Substitutions in a minibinder against a Closterium hemimethylated DNA-binding domain protein

The target is a hemimethylated DNA-binding domain-containing protein from an unclassified member of the Closterium peracerosum-strigosum-littorale complex.

Target sequence: MSETYVVVTSEVKELQDRMAALVASEHYEEACLVRDSLAMMEFRKRLLEIQAKPRIMYRVGDVIVHRRYGYRGVVYGHDPECSAPSSWQDAMKVDLLTHGRSQPFYHVLVDTRDRAGGVSTYVAQENLVAQSDASPVVHPWIPKFFVGFQDGTYVPGKKLRQVYPNDW

Starting binder sequence: SLEEFESTFSPEERAEYYALEDSVRKNDDEDDDDKIIKLLELKKEARRQGESSKLAAYIFYLIIEIFGGSSFFEFV

This is the structural model for those sequences.
């Protein structure tokens, strides 16, 4: 979000507080003027929100590290925001994240040396860190999804590339 | 859980979602990785069309179930 968005959001809050105070003190003519200003500023805020689009930072085949738990993995899919149902999000405390559900989320094959069992996780973008010059990840599903490993990044097979064509 | 989520389905949703699950399962020789790729594609398509979050969420659960669930690992 831009610096302009921060200013607009703050101004909306100030106008909301001022309108509530004017209504509580029964200054209705002034409240109507503030209401009109608030409507204009809310429209401007919404326009900025529409112009702001979620941006993925990681692509299928990227090797990443979970910044809190330290495990390595390979991205095999992503969503522009959390696709999990509300009950899952509540259980996993998604709303406690800095950016909540409104950030990209990634399907990750976790290196078996970090977590046994050939497991997958679903991770918010804010919790991932890129691993430059990454060594290979060990996971039984990597040969099923990927056909090569080049410059620290896995090369997806044809079927997976077709799902995420803009990643390649 | 998936059972709890399924309990929220209307009869129409249940019919649609279970038909989708059946269409993924109909390939006799399809490996689990092929199923995952199909499910990722279907989830992306559901989101692109502006479909309800329930369909995308159901597909999310189907993906998790293939890996035995993610509830026992560090999350988010």
């Amino acid at each position: 979000m831009s610096e302009t968005y921060v200013v607009v959001t703050s101004e909306v809050k100030e106008l909301q507080d001022r309108m509530a105070a004017l209504v509580a003190s029964e200054h209705y003519e002034e409240a109507c003027l503030v209401r009109d200003s608030l409507a204009m500023m809310e429209f401007r805020k919404r326009l900025l929100e529409i112009q702001a689009k979620p941006r993925i930072m990681y692509r299928v085949g990227d090797v990443i590290v979970h910044r809190r738990y330290g495990y390595r993995g390979v991205v095999y899919g992503h969503d522009p925001e959390c696709s999990a149902p509300s009950s899952w999000q509540d259980a996993m405390k998604v709303d406690l994240l800095t950016h909540g559900r409104s950030q990209p989320f990634y399907h990750v094959l976790v290196d078996t040396r970090d977590r046994a069992g050939g497991v997958s996780t679903y991770v918010a973008q804010e919790n991932l860190v890129a691993q430059s010059d990454a060594s290979p990840v060990v996971h039984p599903w990597i040969p099923k999804f990927f056909v090569g490993f080049q410059d620290g990044t896995y090369v997806p097979g044809k079927k997976l590339r077709q799902v995420y064509p803009n990643d390649w | 859980s998936l059972e709890e989520f399924e309990s929220t389905f209307s009869p129409e949703e249940r019919a649609e979602y279970y038909a989708l699950e059946d269409s993924v399962r109909k390939n006799d020789d399809e490996d689990d990785d092929d199923k995952i790729i199909k499910l990722l594609e279907l989830k992306k398509e559901a989101r692109r069309q502006g479909e309800s979050s329930k369909l995308a969420a159901y597909i999310f659960y189907l993906i998790i179930e293939i890996f035995g669930g993610s509830s026992f690992f560090e999350f988010v």

All structures and outcomes described here are computed, and none comes from a measurement.

S71N+F73I+F75E yields a binder that is predicted to grip the target more firmly than the starting sequence does. All three substitutions lie in the binder's C-terminal tail. F75 rests against target M92, whereas E75 lies along target Y69 and Y71 and forms a salt bridge with R115. I73 keeps the phenylalanine's contacts with target V119 and T121 and adds R115, and both N71 and I73 gain backbone hydrogen bonds to target S120. Strand-like pairing and the new charge pair plausibly both help, though their shares cannot be separated. This mutant becomes the parent sequence.

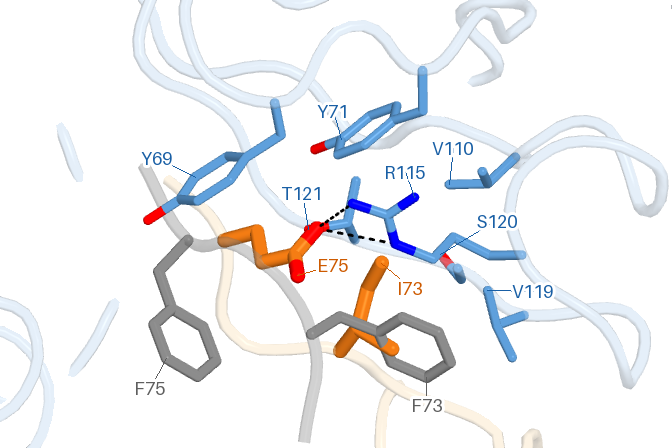
F75E and F73I near target Y69, Y71, R115, V119 and T121, with old side chains in gray, new ones in orange and target residues in blue. The close-ups each come from a single predicted structure, whose polar contacts are dashed; the text goes by what most predictions agree on, which may be fewer bonds.

In the I66F+F72K+E75H variant, the binder's modelled hold on the target is about the same. In the tail, K72 gives up the ring's packing against target S120, T121 and Y122, and H75 loses the salt bridge to target R115. F66, in helix 4, finds no lasting contact. The contacts do not explain why these losses cost so little. The parent sequence is kept.

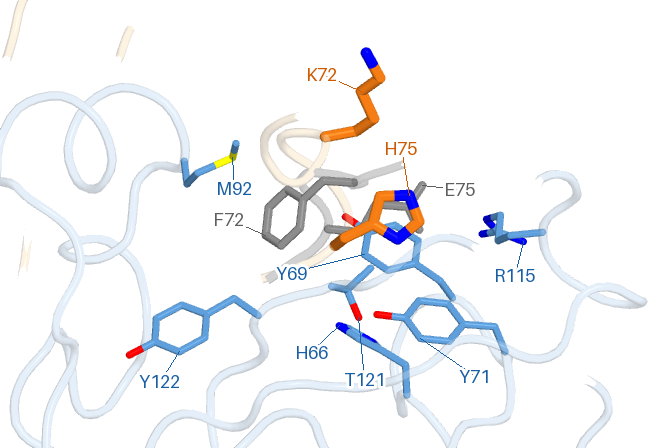
E75H and F72K with target Y69, Y71, M92, R115, T121 and Y122.

The prediction for F5K+D34Y+I36K+Y61F is severely impaired binding. No reliable bound arrangement emerges, so only the old contacts can be read. In helix 3 of the parent sequence, I36 sits against target Y76, W141 and F145, and D34 pairs with target K159. Binder F5 and Y61 both touch target P85. Pushing a lysine into the aromatic patch while removing a nearby salt bridge is a likely cause, but no substitution is tested alone. The mutant is dropped.

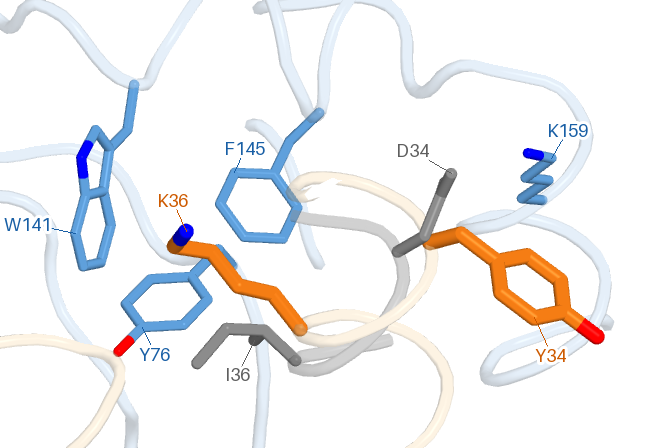
I36K and D34Y with target Y76, W141, F145 and K159.

When K44R+R47K+I63Q+E74I is introduced into the parent sequence, predicted binding holds roughly steady. In helix 3, R44 keeps the hydrogen bond to the backbone of target V163 and adds packing on V163 and Y164, while K47 loses the arginine's bonds to target E81 and S83. Q63 in helix 4 largely lets go of target H107, and I74 in the tail picks up target W88. Gains and losses may cancel, and nothing is carried forward.

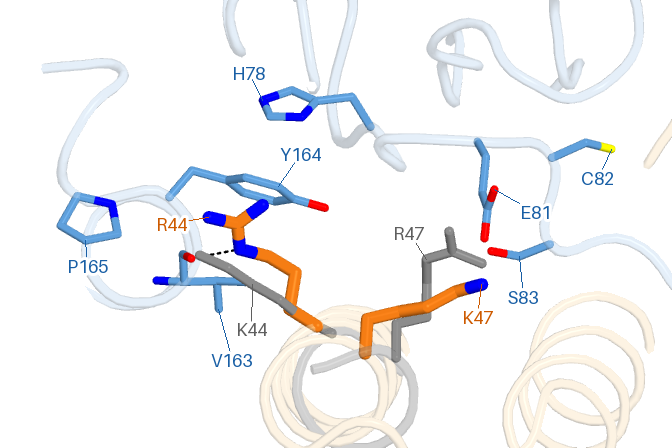
R47K and K44R with target E81, S83, V163 and Y164.

E6R+A56I gives a binder expected to hold the target more tightly than the parent sequence. Position 6, in helix 1, has no stable target contact with either side chain. In helix 4, A56 only grazes target S83, while the larger isoleucine packs against it. Filling that gap is the simplest explanation, although an effect of the charge reversal cannot be excluded. Both substitutions enter the parent sequence.

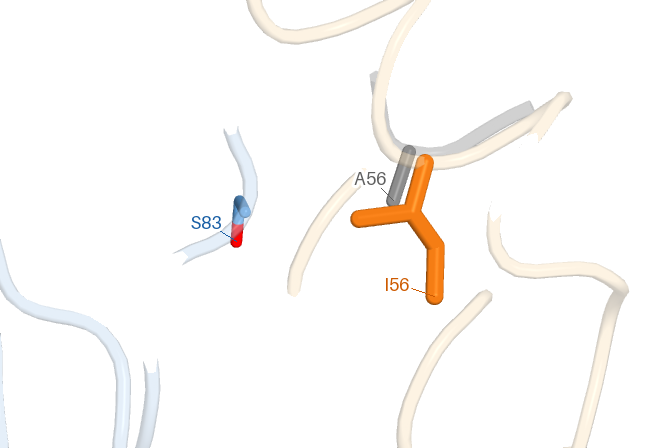
A56I with target S83.

In the D32N+D33A+R47F+E74N variant, the computed hold on the target is stronger. F47 trades the arginine's salt bridge to target D79 and hydrogen bond to S83 for broad packing across D79, P80, E81 and S83. A33 still lies against target W141, K144 and F145, N32 eases away from W141, and N74 gains a hydrogen bond to target W88. Binder D31 now pairs with target K144, and binder K43 bonds to target S83. Removing acidic groups from beside aromatic surfaces may help along with the new ring. All four substitutions are carried forward.

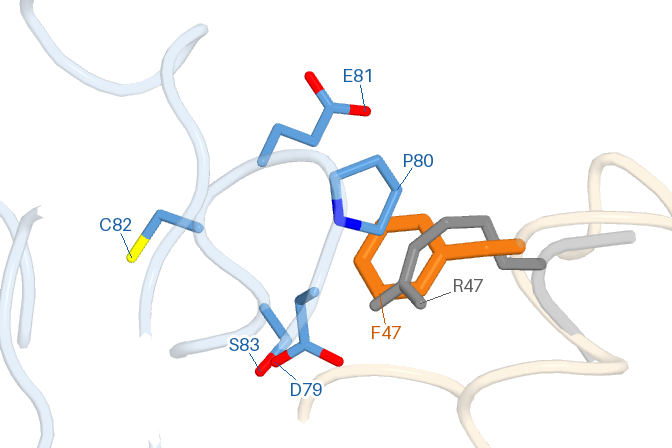
R47F with target D79, P80, E81, C82 and S83.

Modelling of K44A+I56L+F67P+E75D points to impaired binding. F67, in helix 4, nestles among target L109, G118, V119, S120, H139 and W141, whereas proline only brushes W141 and, lacking a backbone NH, may distort the helix. A44 loses the hydrogen bond to target V163, and L56 hardly reaches target S83. D75 preserves the glutamate's contacts, so the other three substitutions are likelier causes. The parent sequence stands.

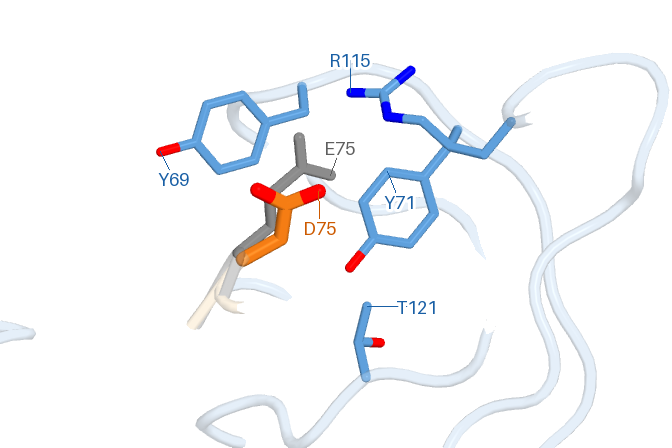
E75D with target Y69, Y71, R115 and T121.

With Y61E+F67I introduced into the parent sequence, binding is predicted to stay about level. E61 rests on target P85 as the tyrosine does. I67 retains only target S120 from the phenylalanine's many neighbours. The ring therefore seems less important than its contacts imply, which suggests that the previous mutant suffers from proline itself or from its other substitutions. Neither change is kept.

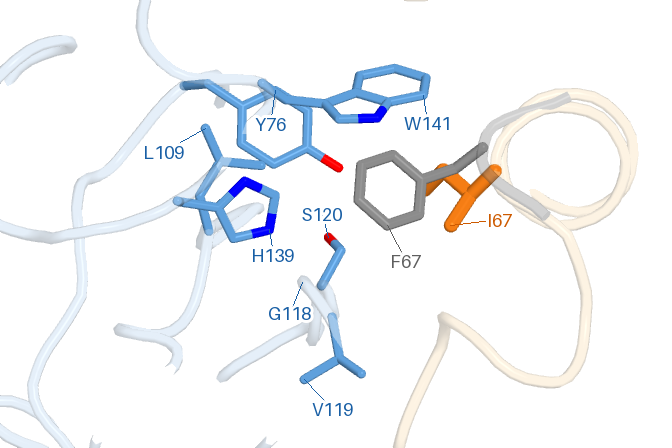
F67I with target L109, G118, V119, S120, H139 and W141.

K43R+N74Q+V76A yields a binder predicted to grip less firmly than the parent sequence. At the C-terminus, A76 keeps its backbone bonds but no longer reaches target F105, and Q74 loses the hydrogen bond to target W88. In helix 3, R43 retains the lysine's bonds to target D79, S83 and H107 and also presses on H107, which binder L40 stops touching. Crowding there and thinner packing at the terminus are both possible causes. The mutant is set aside.

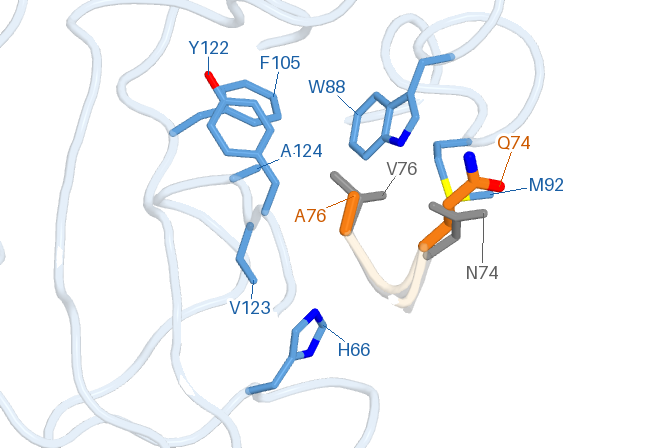
V76A and N74Q with target H66, W88, M92, F105 and A124.

In the F5R+D31Q+I73L+E75Q variant, the binder's predicted hold is weaker. Two salt bridges disappear: Q31, in the loop before helix 3, leaves target K144, and Q75 offers target R115 only a neutral hydrogen bond. L73 loses both the packing and the backbone bond to target T121. R5 in helix 1 gains contacts with target P85 and S87, apparently too little to compensate. The parent sequence is unchanged.

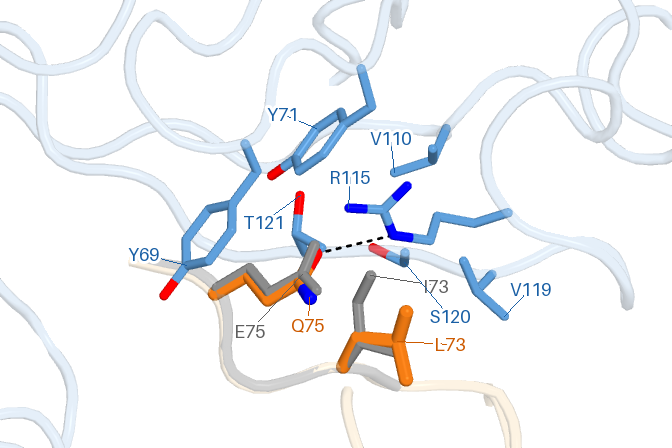
E75Q and I73L with target Y69, Y71, R115, V119 and T121.

For Y61E+I64K+F67I, the model gives essentially unaltered binding. This repeats the earlier pair in helix 4, with E61 again on target P85 and I67 on target S120. I64 has no regular target contact and K64 only skims target W88, so the added charge probably stays exposed to solvent. These substitutions are not adopted.

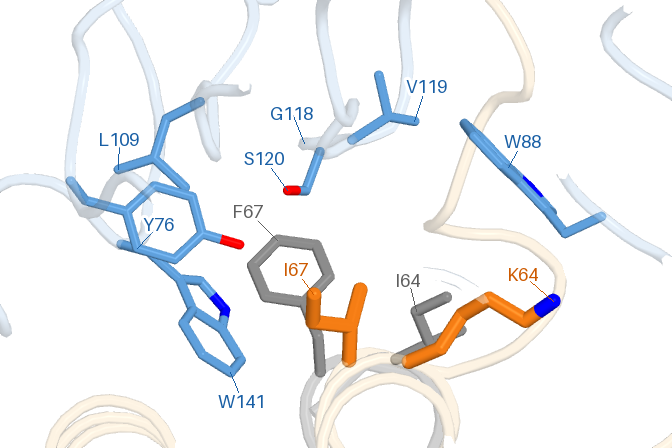
F67I and I64K with target W88, L109, V119, S120 and W141.

When I36V+S53Q is made in the parent sequence, computed binding changes little. Valine is smaller but still hydrophobic, and it keeps the contacts with target W141 and F145. In helix 4, Q53 reaches the backbone of target S83 and A84, which serine does not. Such hydrogen bonds may gain little because they replace bonds to water. The parent sequence is retained.

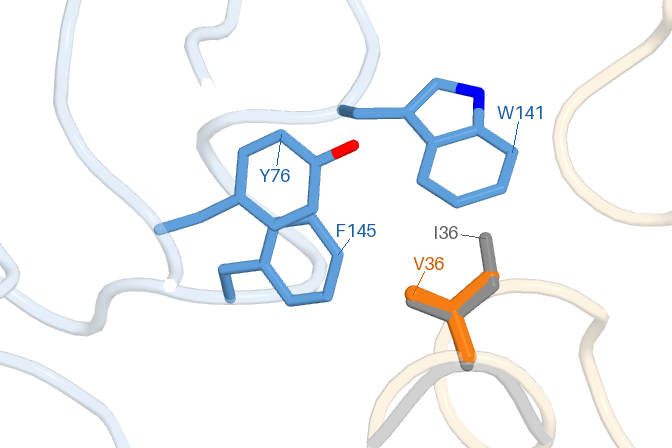
I36V with target Y76, W141 and F145.

K43R+F60Y+N71P+I73K produces a binder whose modelled grip is looser than that of the parent sequence. P71 loses the backbone pairing with target S120, and K73 loses contact with the like-charged target R115 as well as the backbone bond to T121. Y60, in helix 4, no longer touches target S83 or W88. R43 again leans on target H107, this time with binder L40 and I63 both losing contact there. Any of these could contribute, and the mutant is discarded.

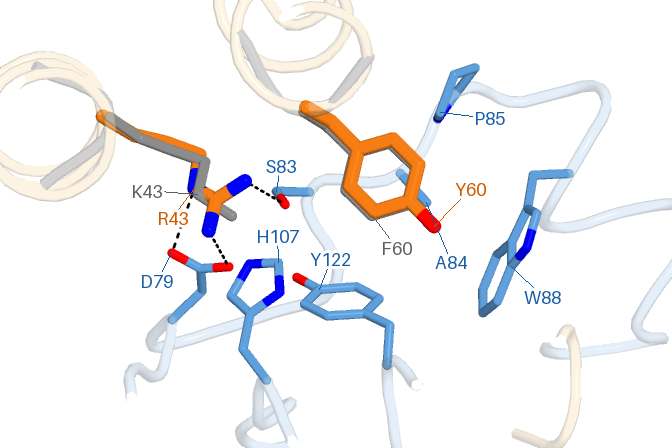
F60Y and K43R with target D79, S83, P85, W88, H107 and Y122.

In the K43T+F47W+N74Q+V76M variant, the expected hold on the target is much the same. T43 gives up the lysine's polar network, while W47 stays on target P80 and E81 and hydrogen bonds to S83. Q74 again lacks the bond to target W88. M76 extends to target V94 and L97, and this extra hydrophobic contact may offset the losses. The parent sequence stays.

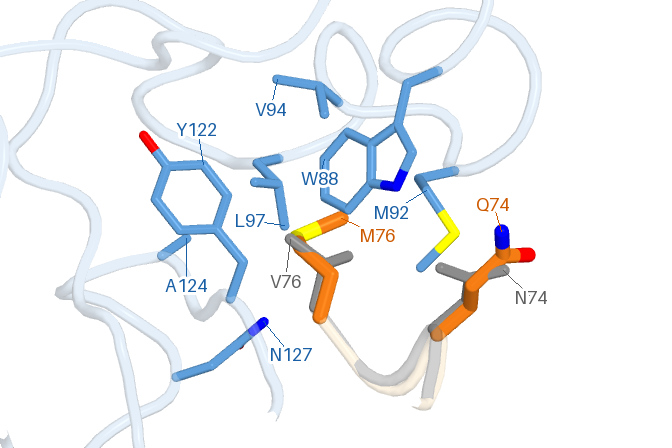
V76M and N74Q with target W88, M92, V94, L97 and N127.

The prediction for I36V+S53Q+A57G is largely unaltered binding. V36 now packs only against target W141, and G57 in helix 4 loses most of the alanine's contact with target P85. Q53 again bonds to the backbone of target S83 and A84 and also reaches R101, while binder F5 returns to target P85. These small shifts appear to balance, and none of the substitutions is kept.

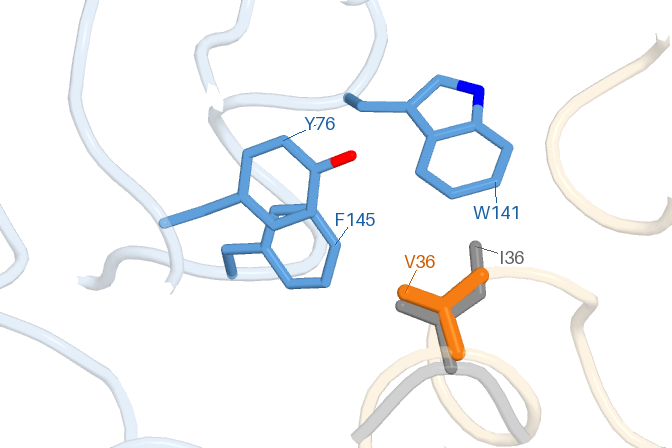
I36V with the side chains of target Y76, W141 and F145.

The best design overall carries E6R+D32N+D33A+R47F+A56I+S71N+F73I+E74N+F75E. It is predicted to bind far better than the starting sequence, and its interface is modelled with confidence.

Final binder sequence: SLEEFRSTFSPEERAEYYALEDSVRKNDDEDNADKIIKLLELKKEAFRQGESSKLIAYIFYLIIEIFGGSNFINEV

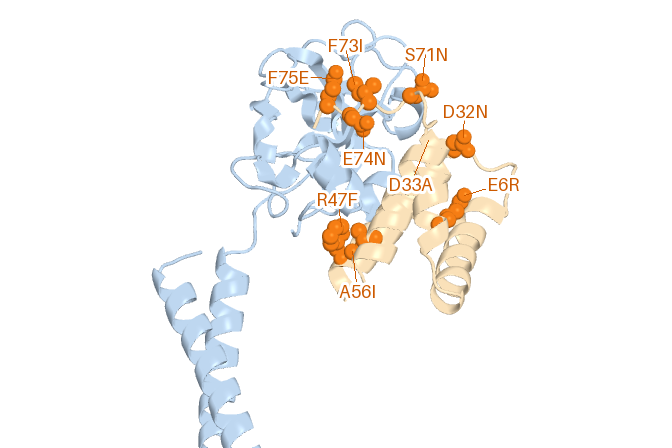
The whole final complex, with the target in pale blue, the binder in pale orange and side chains that differ from the start as orange spheres.

The predictions favor a binder that engages this target with helices 3 and 4 and an extended tail, although every preference is inferred from grouped substitutions. The tail does best with backbone pairing to target S120, a branched hydrophobic residue such as I73 over target V119 and T121, and an acid at 75 facing target R115. Position 76 suits valine or methionine, large enough to reach target F105.

On helix 3, the favored pattern is small or aliphatic side chains at 33, 36 and 37 over the target's W141 and F145 patch, flanked by D31 and D34 for target K144 and K159. L40 and K43 meet target H107, K44 bonds to target V163, and an aromatic ring at 47 covers target P80 and E81. On helix 4, I56 covers target S83, and F60 sits among target P85, W88, H107 and Y122. Binder positions 61 and 64 tolerate charge, and 67 accepts isoleucine.

The changes to avoid, each seen only in combinations with weaker predicted binding, are lysine at 36 or 73, proline at 67 or 71, arginine at 43, alanine at 44 or 76, and removal of the acids at 31 or 34.